# Mutating a nanobody against formylmethanofuran dehydrogenase subunit D

The target is subunit D of formylmethanofuran dehydrogenase from Methanosarcinales, or possibly one domain of it. Its binding site spans helices, strands and loops, and mixes charged side chains with aromatic and aliphatic ones.

Target sequence: MDFGSFLKTPEIKVRIITYRDIFQDKAMIENRFGEEYRDRSAVIKLDPTDFKQLSVKKGDTVTLKNSFGTIVVRAEESGYEPSHRGIAYMPNSPWSNMLVSDETGGTGVPKFKDISVTVTSAKGEKVTDLGF

The binder is a nanobody of 120 residues, with three binding loops called CDR1, CDR2 and CDR3.

Starting sequence: QLQLVETGGGLVKPGGSLRLSCVVSGFDLSDFRIAWVRQAPGKELEWVSDINGYSGKAYYADSVKGRFTISTDNAKNTLYLQMSSLKPEDTAVYYCAREGFTDFRPHVYWGQGTQVTVSS

This is the structural model for those sequences.
């Protein structure tokens, strides 16, 4: 390890799989203001080893960045037992949509399953406010 | 290995109180969001409440808000549901549940449930 490199912000690269979160269930979330929906939706779930490389605490915010966008969400452990380094999970939401290409390959539907990002600590910045 | 075990159910009169417990093992409760979910006879599963184990932030279904309180004791790895002002409509099997993933898909780990019966 380069001695000077421990002064750099840790960074990981992951591919995101989006999913429908059971706690986002439409009946409950549709009847709430954006804070509860943001709390449940603006999150990335990481492999424990990838999580440790970021040197952040559970619930801390991280910056997700790719060529399509940049957002800040909370980071949590995935709870997936097998190792899945380089793969992360996010609820399907307006936050995950900020990271997708609007190219559809002629289908009219964005490609959520092919989302690659760099992840760094957000250094205490709050979850990105998407205006609702 | 990963286990959630509910206890504390029983028969109680309307207006009464009951405290449910969910002892977890195989993971630290402080790392996850944990929920109470119930199923009344002949009805679909109904989310009741959940709590974030590391922040303590809790949410409730409108049907139980003001009557039920979710909490954790992280030292005991135990989730609680304090129920008060119980109504016959609260009669159900109550489960605790944790979100996870397996085979690259979302998965829910469930307990076996505890029966709550509210009846005169």

All structures and outcomes here are model predictions, and none has been tested by experiment. Residues are numbered sequentially along each chain, without an antibody numbering scheme. Each mutant is compared with the baseline, the best design so far, and its mutations are carried forward only if it becomes the new baseline.

## 1. Y54Q/E99W

Carrying Y54Q/E99W, the nanobody is predicted to bind far more weakly than the baseline. In the starting design, Y54 in CDR2 lies against target K58, G59 and E76 and hydrogen bonds to R74 and E76. E99 in CDR3 hydrogen bonds to target Y19 and forms a salt bridge with K45, although it sits near the like charge of D21. The mutant cannot be placed reliably on the target, so the two effects cannot be separated.

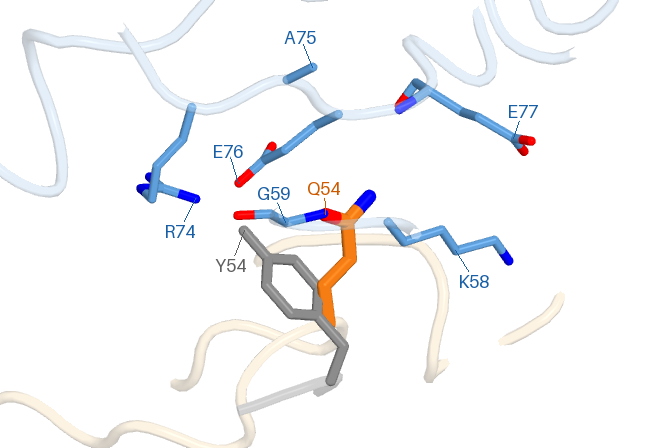
Y54Q, with the old side chain gray and the new one orange, beside target K58, G59, R74 and E76 in blue. Here and below, any dashes link polar atoms that lie close in one sampled model; a bond that most other predictions lack is treated as absent in the text.

## 2. R33Y/D50Y

For R33Y/D50Y, predicted affinity is sharply down. R33 in CDR1 pairs with target D21 but lies close to the positive R40 and K45, while D50 in CDR2 pairs with target R40. Neutral tyrosines can preserve neither salt bridge. No dependable complex emerges, and either mutation could be responsible.

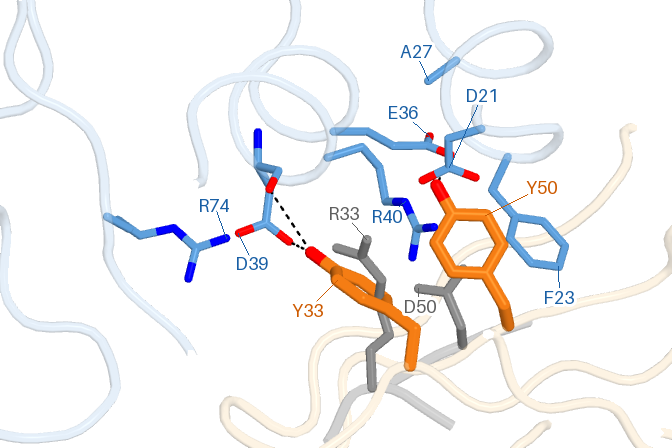
R33Y/D50Y near target D21, F23, E36 and R40.

## 3. Y54W/D103V

With Y54W/D103V, the binder is expected to grip the target much less well. Tryptophan keeps position 54 aromatic, but it is larger and lacks the tyrosine hydroxyl, which may upset the hydrogen bonds to target R74 and E76. D103 in CDR3 makes a backbone hydrogen bond to target Y80, and a branched valine could change that backbone's shape. Both explanations are tentative because the mutant's position is uncertain.

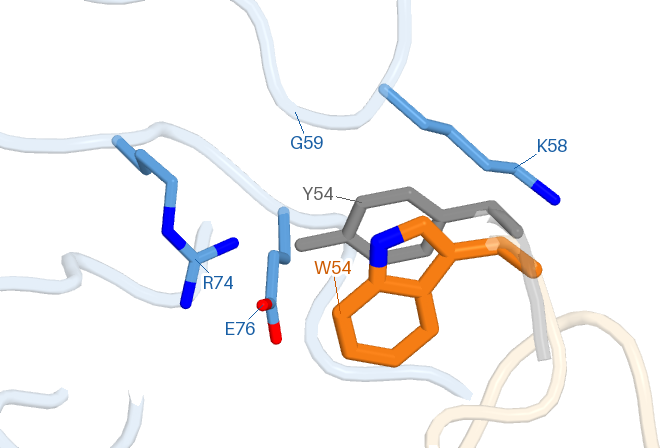
Y54W beside target K58, G59, R74 and E76.

## 4. R98N/T102F

Taken as a pair, R98N/T102F appears in the model to strongly disfavor binding. In CDR3, R98 hydrogen bonds to the backbone of target G79, while T102 only grazes target Y80. Asparagine may be too short to keep the bond, and phenylalanine adds bulk that may not fit. There is no trustworthy structure to distinguish these possibilities.

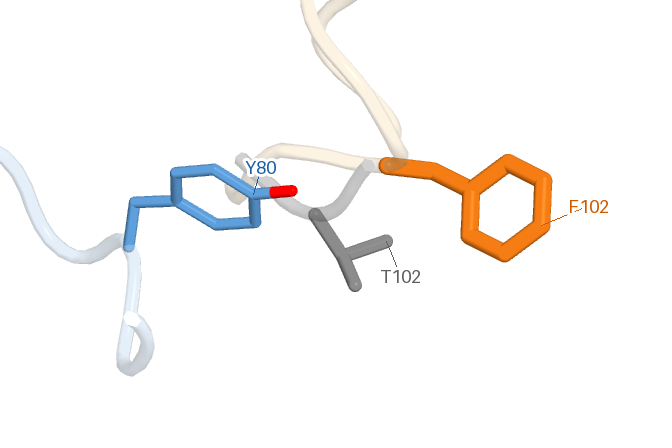
T102F next to target Y80.

## 5. R98S/F101L

If we introduce R98S/F101L, the prediction is much looser binding, with no well-defined complex. The arginine that reaches target G79 is again removed. So is the ring of F101 in CDR3, which nestles among target Y19, K45, S78, Y80 and Y89. Leucine is hydrophobic but has no flat face to offer these tyrosines, a plausible cost that cannot be separated from that of R98S.

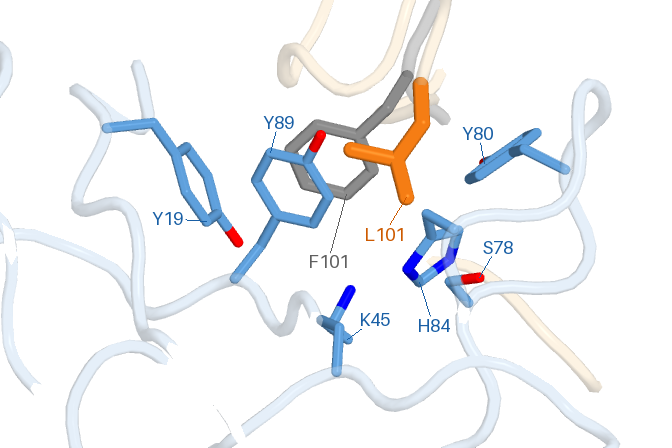
F101L among target Y19, K45, Y80 and Y89.

## 6. D50F/E99D

Carrying D50F/E99D, the binder is severely impaired in predicted binding and has no reliable placement. Phenylalanine cannot replace the salt bridge from binder D50 to target R40. Aspartate keeps the negative charge at position 99, near target D21, while shortening the reach toward Y19 and K45. Either change might be costly, and the starting design remains the baseline.

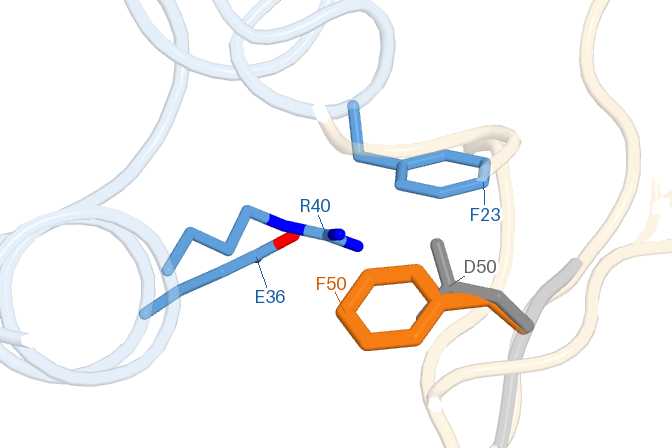
D50F laid onto the earlier design's pose, near target F23, E36 and R40.

## 7. D31L/R33Y

For D31L/R33Y, predicted affinity is up, and this CDR1 pair enters the baseline. D31 had a salt bridge to target K58 but lay near the negative E77, whereas L31 rests against target E77, S78 and G79. R33 had a bridge to target D21 but lay near R40 and K45, whereas Y33 leans on R40. Each mutation thus trades mixed attraction and repulsion for uncharged packing, which may explain their joint benefit.

The binder also shifts. Its F32 gains contact with target Y80. Its Y54 gains contact with target E77 and a backbone hydrogen bond to K58, while losing contact with G59 and the bonds to R74 and E76. R33Y also occurs in mutant 2, so the outcome depends on what accompanies it.

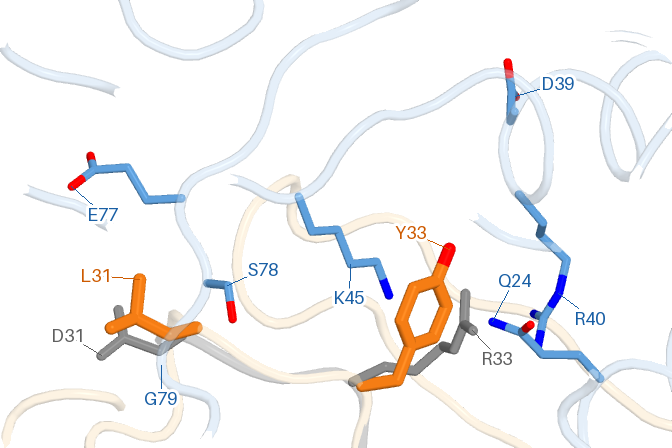
D31L/R33Y, with the old binder laid onto the new pose, near target R40, K45, E77, S78 and G79.

## 8. N52H/R98N

With N52H/R98N, the modelled grip on the target is far worse. In the shifted baseline, N52 in CDR2 hydrogen bonds to target E76, and binder R98 forms a salt bridge with target E81. Histidine changes the size and geometry of the first partner, and asparagine removes the charge of the second. Both acidic residues may lose their contacts, although the complex is too uncertain to show this.

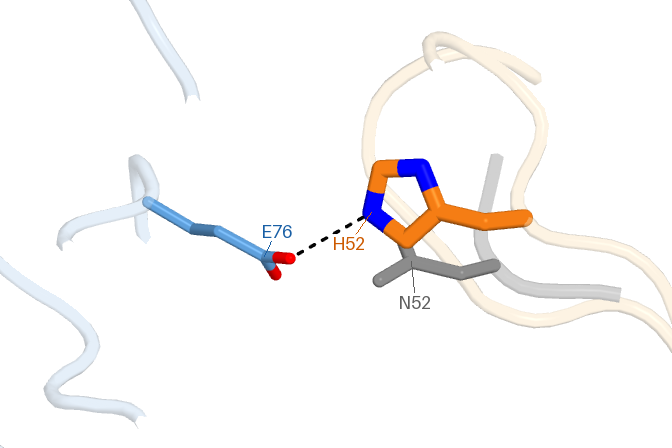
N52H beside target E76.

## 9. R98L/V108L

Taken together, R98L/V108L is computed to weigh heavily against binding. L98 loses the salt bridge to target E81 and finds no lasting contact in its place. Further along CDR3, V108 touches target F23, whereas L108 touches I22. Packing also disappears between binder L31 and target E77, and between binder A97 and target F23. Every mutant lacking R98 has fared badly, which suggests that the arginine matters, though each carries a second mutation.

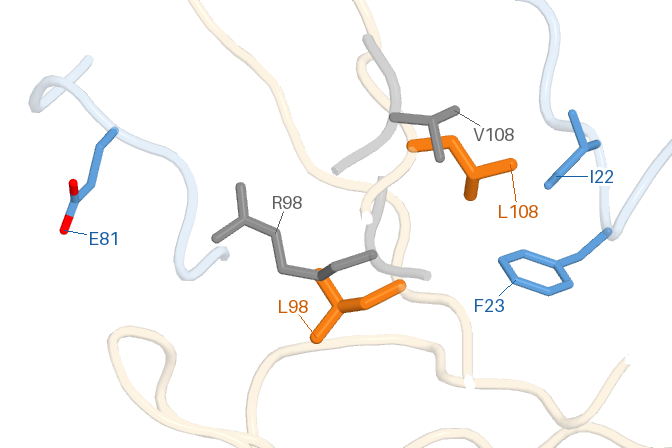
R98L/V108L with target I22, F23 and E81.

## 10. E99R

If we introduce E99R, we see tighter predicted binding, and the mutation joins D31L/R33Y in the baseline. Before this change, binder E99 sits near the like charge of target D21, without the bonds to Y19 and K45 that it had at the start. R99 forms a salt bridge with D21 and lies against target F23. Turning repulsion into attraction is the likely source of the gain, which comes even though binder Y33 loses its packing against target R40.

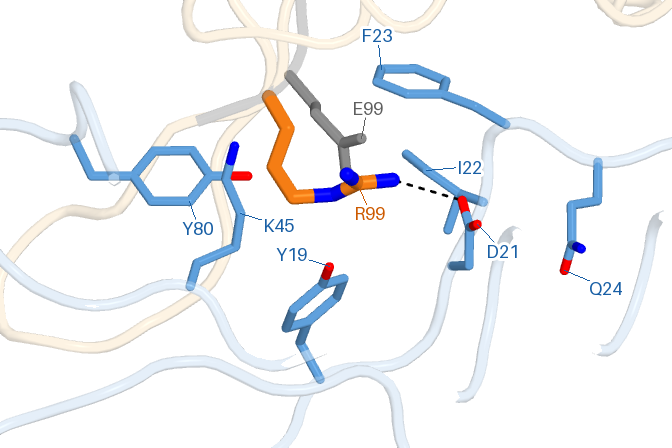
E99R near target Y19, D21, F23 and K45.

## 11. D50M/Y59E

Carrying D50M/Y59E, the nanobody falls far below the baseline in predicted binding. In CDR2, D50 pairs with target R40, and Y59 lies against the helical target residues E36 and R40. Methionine removes the complementary charge, while glutamate replaces a ring with an acid that could repel E36. No convincing complex is found to show which matters more.

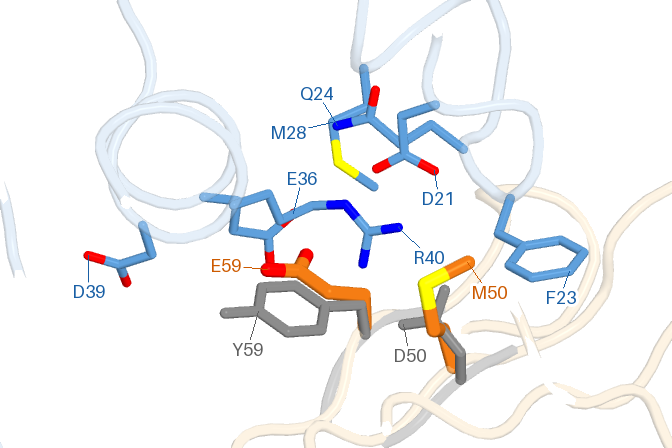
D50M/Y59E laid onto the earlier design's pose, near target F23, E36, D39 and R40.

## 12. Y54T

For Y54T, computed affinity drops steeply. Binder Y54 lies across target K58, E76 and E77 and makes a backbone hydrogen bond to K58. T54 keeps no persistent contact, and binder R99 also loses its packing against target F23. This single mutation isolates the importance of position 54, where threonine is probably too short to cover the same surface.

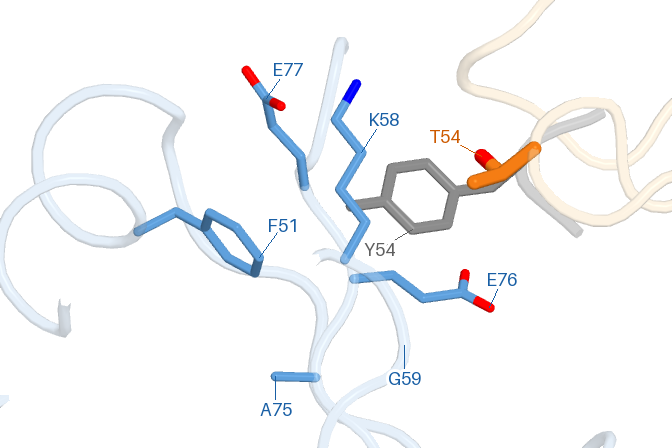
Y54T beside target K58, G59, E76 and E77.

## 13. Y33H/R105L

With Y33H/R105L, the binder is predicted to hold the target far less firmly, and its placement becomes uncertain. In the baseline, Y33 only brushes target R40, and R105 in CDR3 has no stable partner on the target. These contacts do not explain so large a loss.

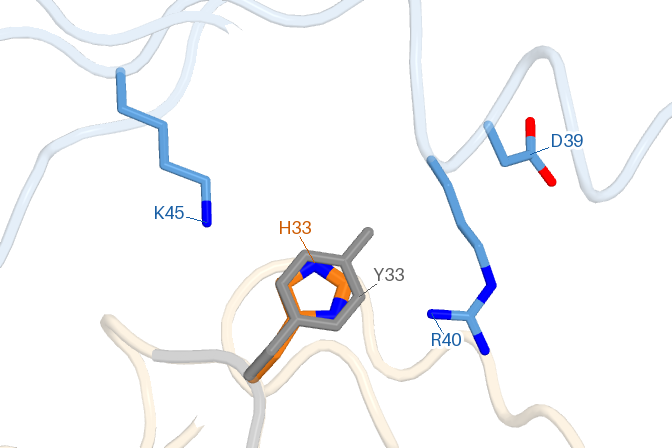
Y33H near target D39, R40 and K45.

## 14. V108W

Taken on its own, V108W appears to strongly disfavor binding in the model, leaving no credible complex. Binder V108 makes no consistent target contact in the current baseline, so no lost interaction accounts for the result. It did touch target F23 in an earlier baseline, and tryptophan may crowd that region or reshape CDR3.

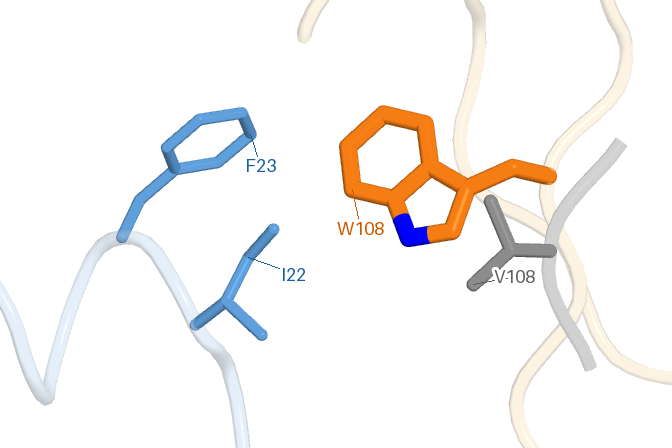
V108W near target I22 and F23.

## 15. Y33P

If we introduce Y33P, much looser binding is expected, with no settled position on the target. The faint contact between binder Y33 and target R40 seems too small to explain this. Proline restricts the backbone and lacks an amide hydrogen, so it may distort CDR1, where L31 and F32 meet the target.

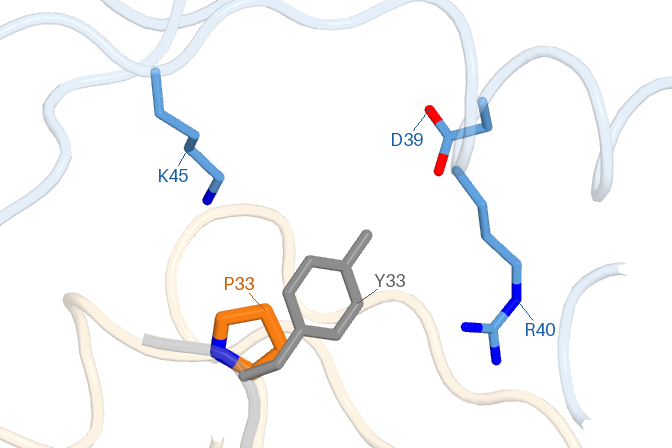
Y33P beside target D39, R40 and K45.

## 16. F104G

Carrying F104G, the binder is greatly weakened in modelled binding. F104 in CDR3 covers I17 and I87 on the target's strands, whereas G104 makes no sustained contact. Losing this hydrophobic packing is the simplest explanation, and the flexibility of glycine may add to the cost.

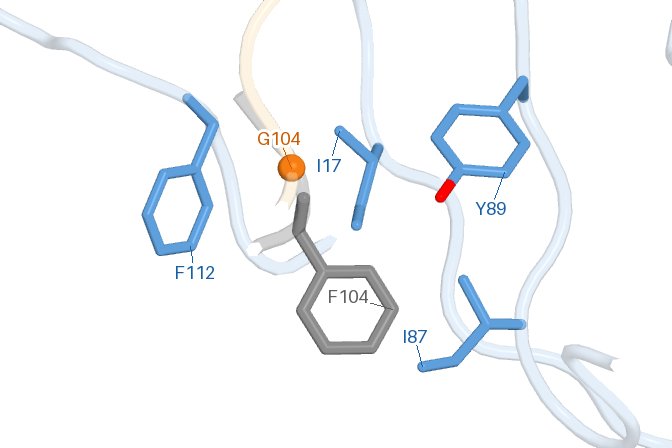
F104G with target I17, I87, Y89 and F112.

## 17. V108F

For V108F, predicted affinity is far lower, and the complex cannot be modelled with confidence. As with tryptophan, the baseline contacts offer no explanation. Both isolated mutations at binder position 108 insert a large ring, which suggests that space is limited or that valine supports the loop's shape.

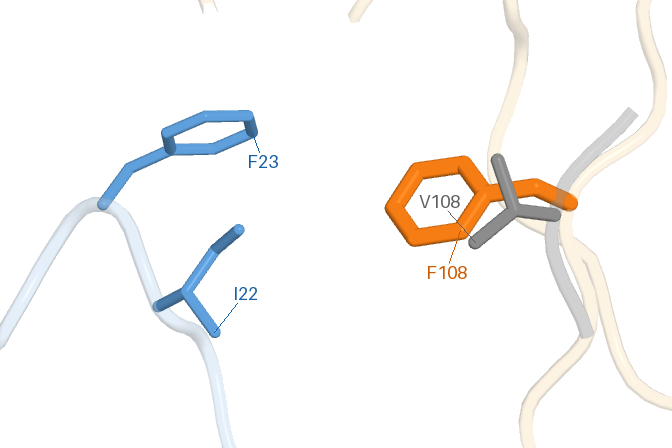
V108F beside target I22 and F23.

## The final design and what the target favors

The best design is mutant 10, which carries D31L/R33Y/E99R. It is predicted to bind far better than the starting design, and its interface is modelled with moderate confidence.

Final sequence: QLQLVETGGGLVKPGGSLRLSCVVSGFDLSLFYIAWVRQAPGKELEWVSDINGYSGKAYYADSVKGRFTISTDNAKNTLYLQMSSLKPEDTAVYYCARRGFTDFRPHVYWGQGTQVTVSS

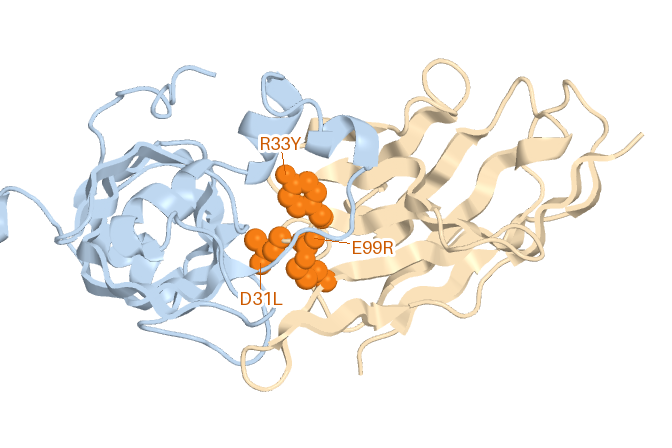
The final complex, with the target pale blue, the binder pale orange and the side chains of D31L/R33Y/E99R as orange spheres.

The predictions favor aromatic packing spread across the site. The clearest cases are binder Y54, against target K58, E76 and E77, and binder F104, against target I17 and I87. Binder F101 among the target's tyrosines and binder Y59 on its helical surface also seem worth keeping, although neither is changed alone. Binder L31 and F32 provide hydrophobic cover for the target stretch from E77 to Y80, and framework W47 meets target F23.

The predictions also favor charges that suit their whole neighborhood. Arginine at binder position 99, facing target D21, has direct support. Paired mutations suggest retaining binder D50 opposite R40, binder R98 opposite E81 and the hydrogen bond from binder N52 to E76. At binder positions 31 and 33, where the original charges meet both attraction and repulsion, the uncharged pair of leucine and tyrosine is preferred.

The binder changes that the predictions most clearly discourage are small side chains at 54 or 104, proline at 33 and large rings at 108.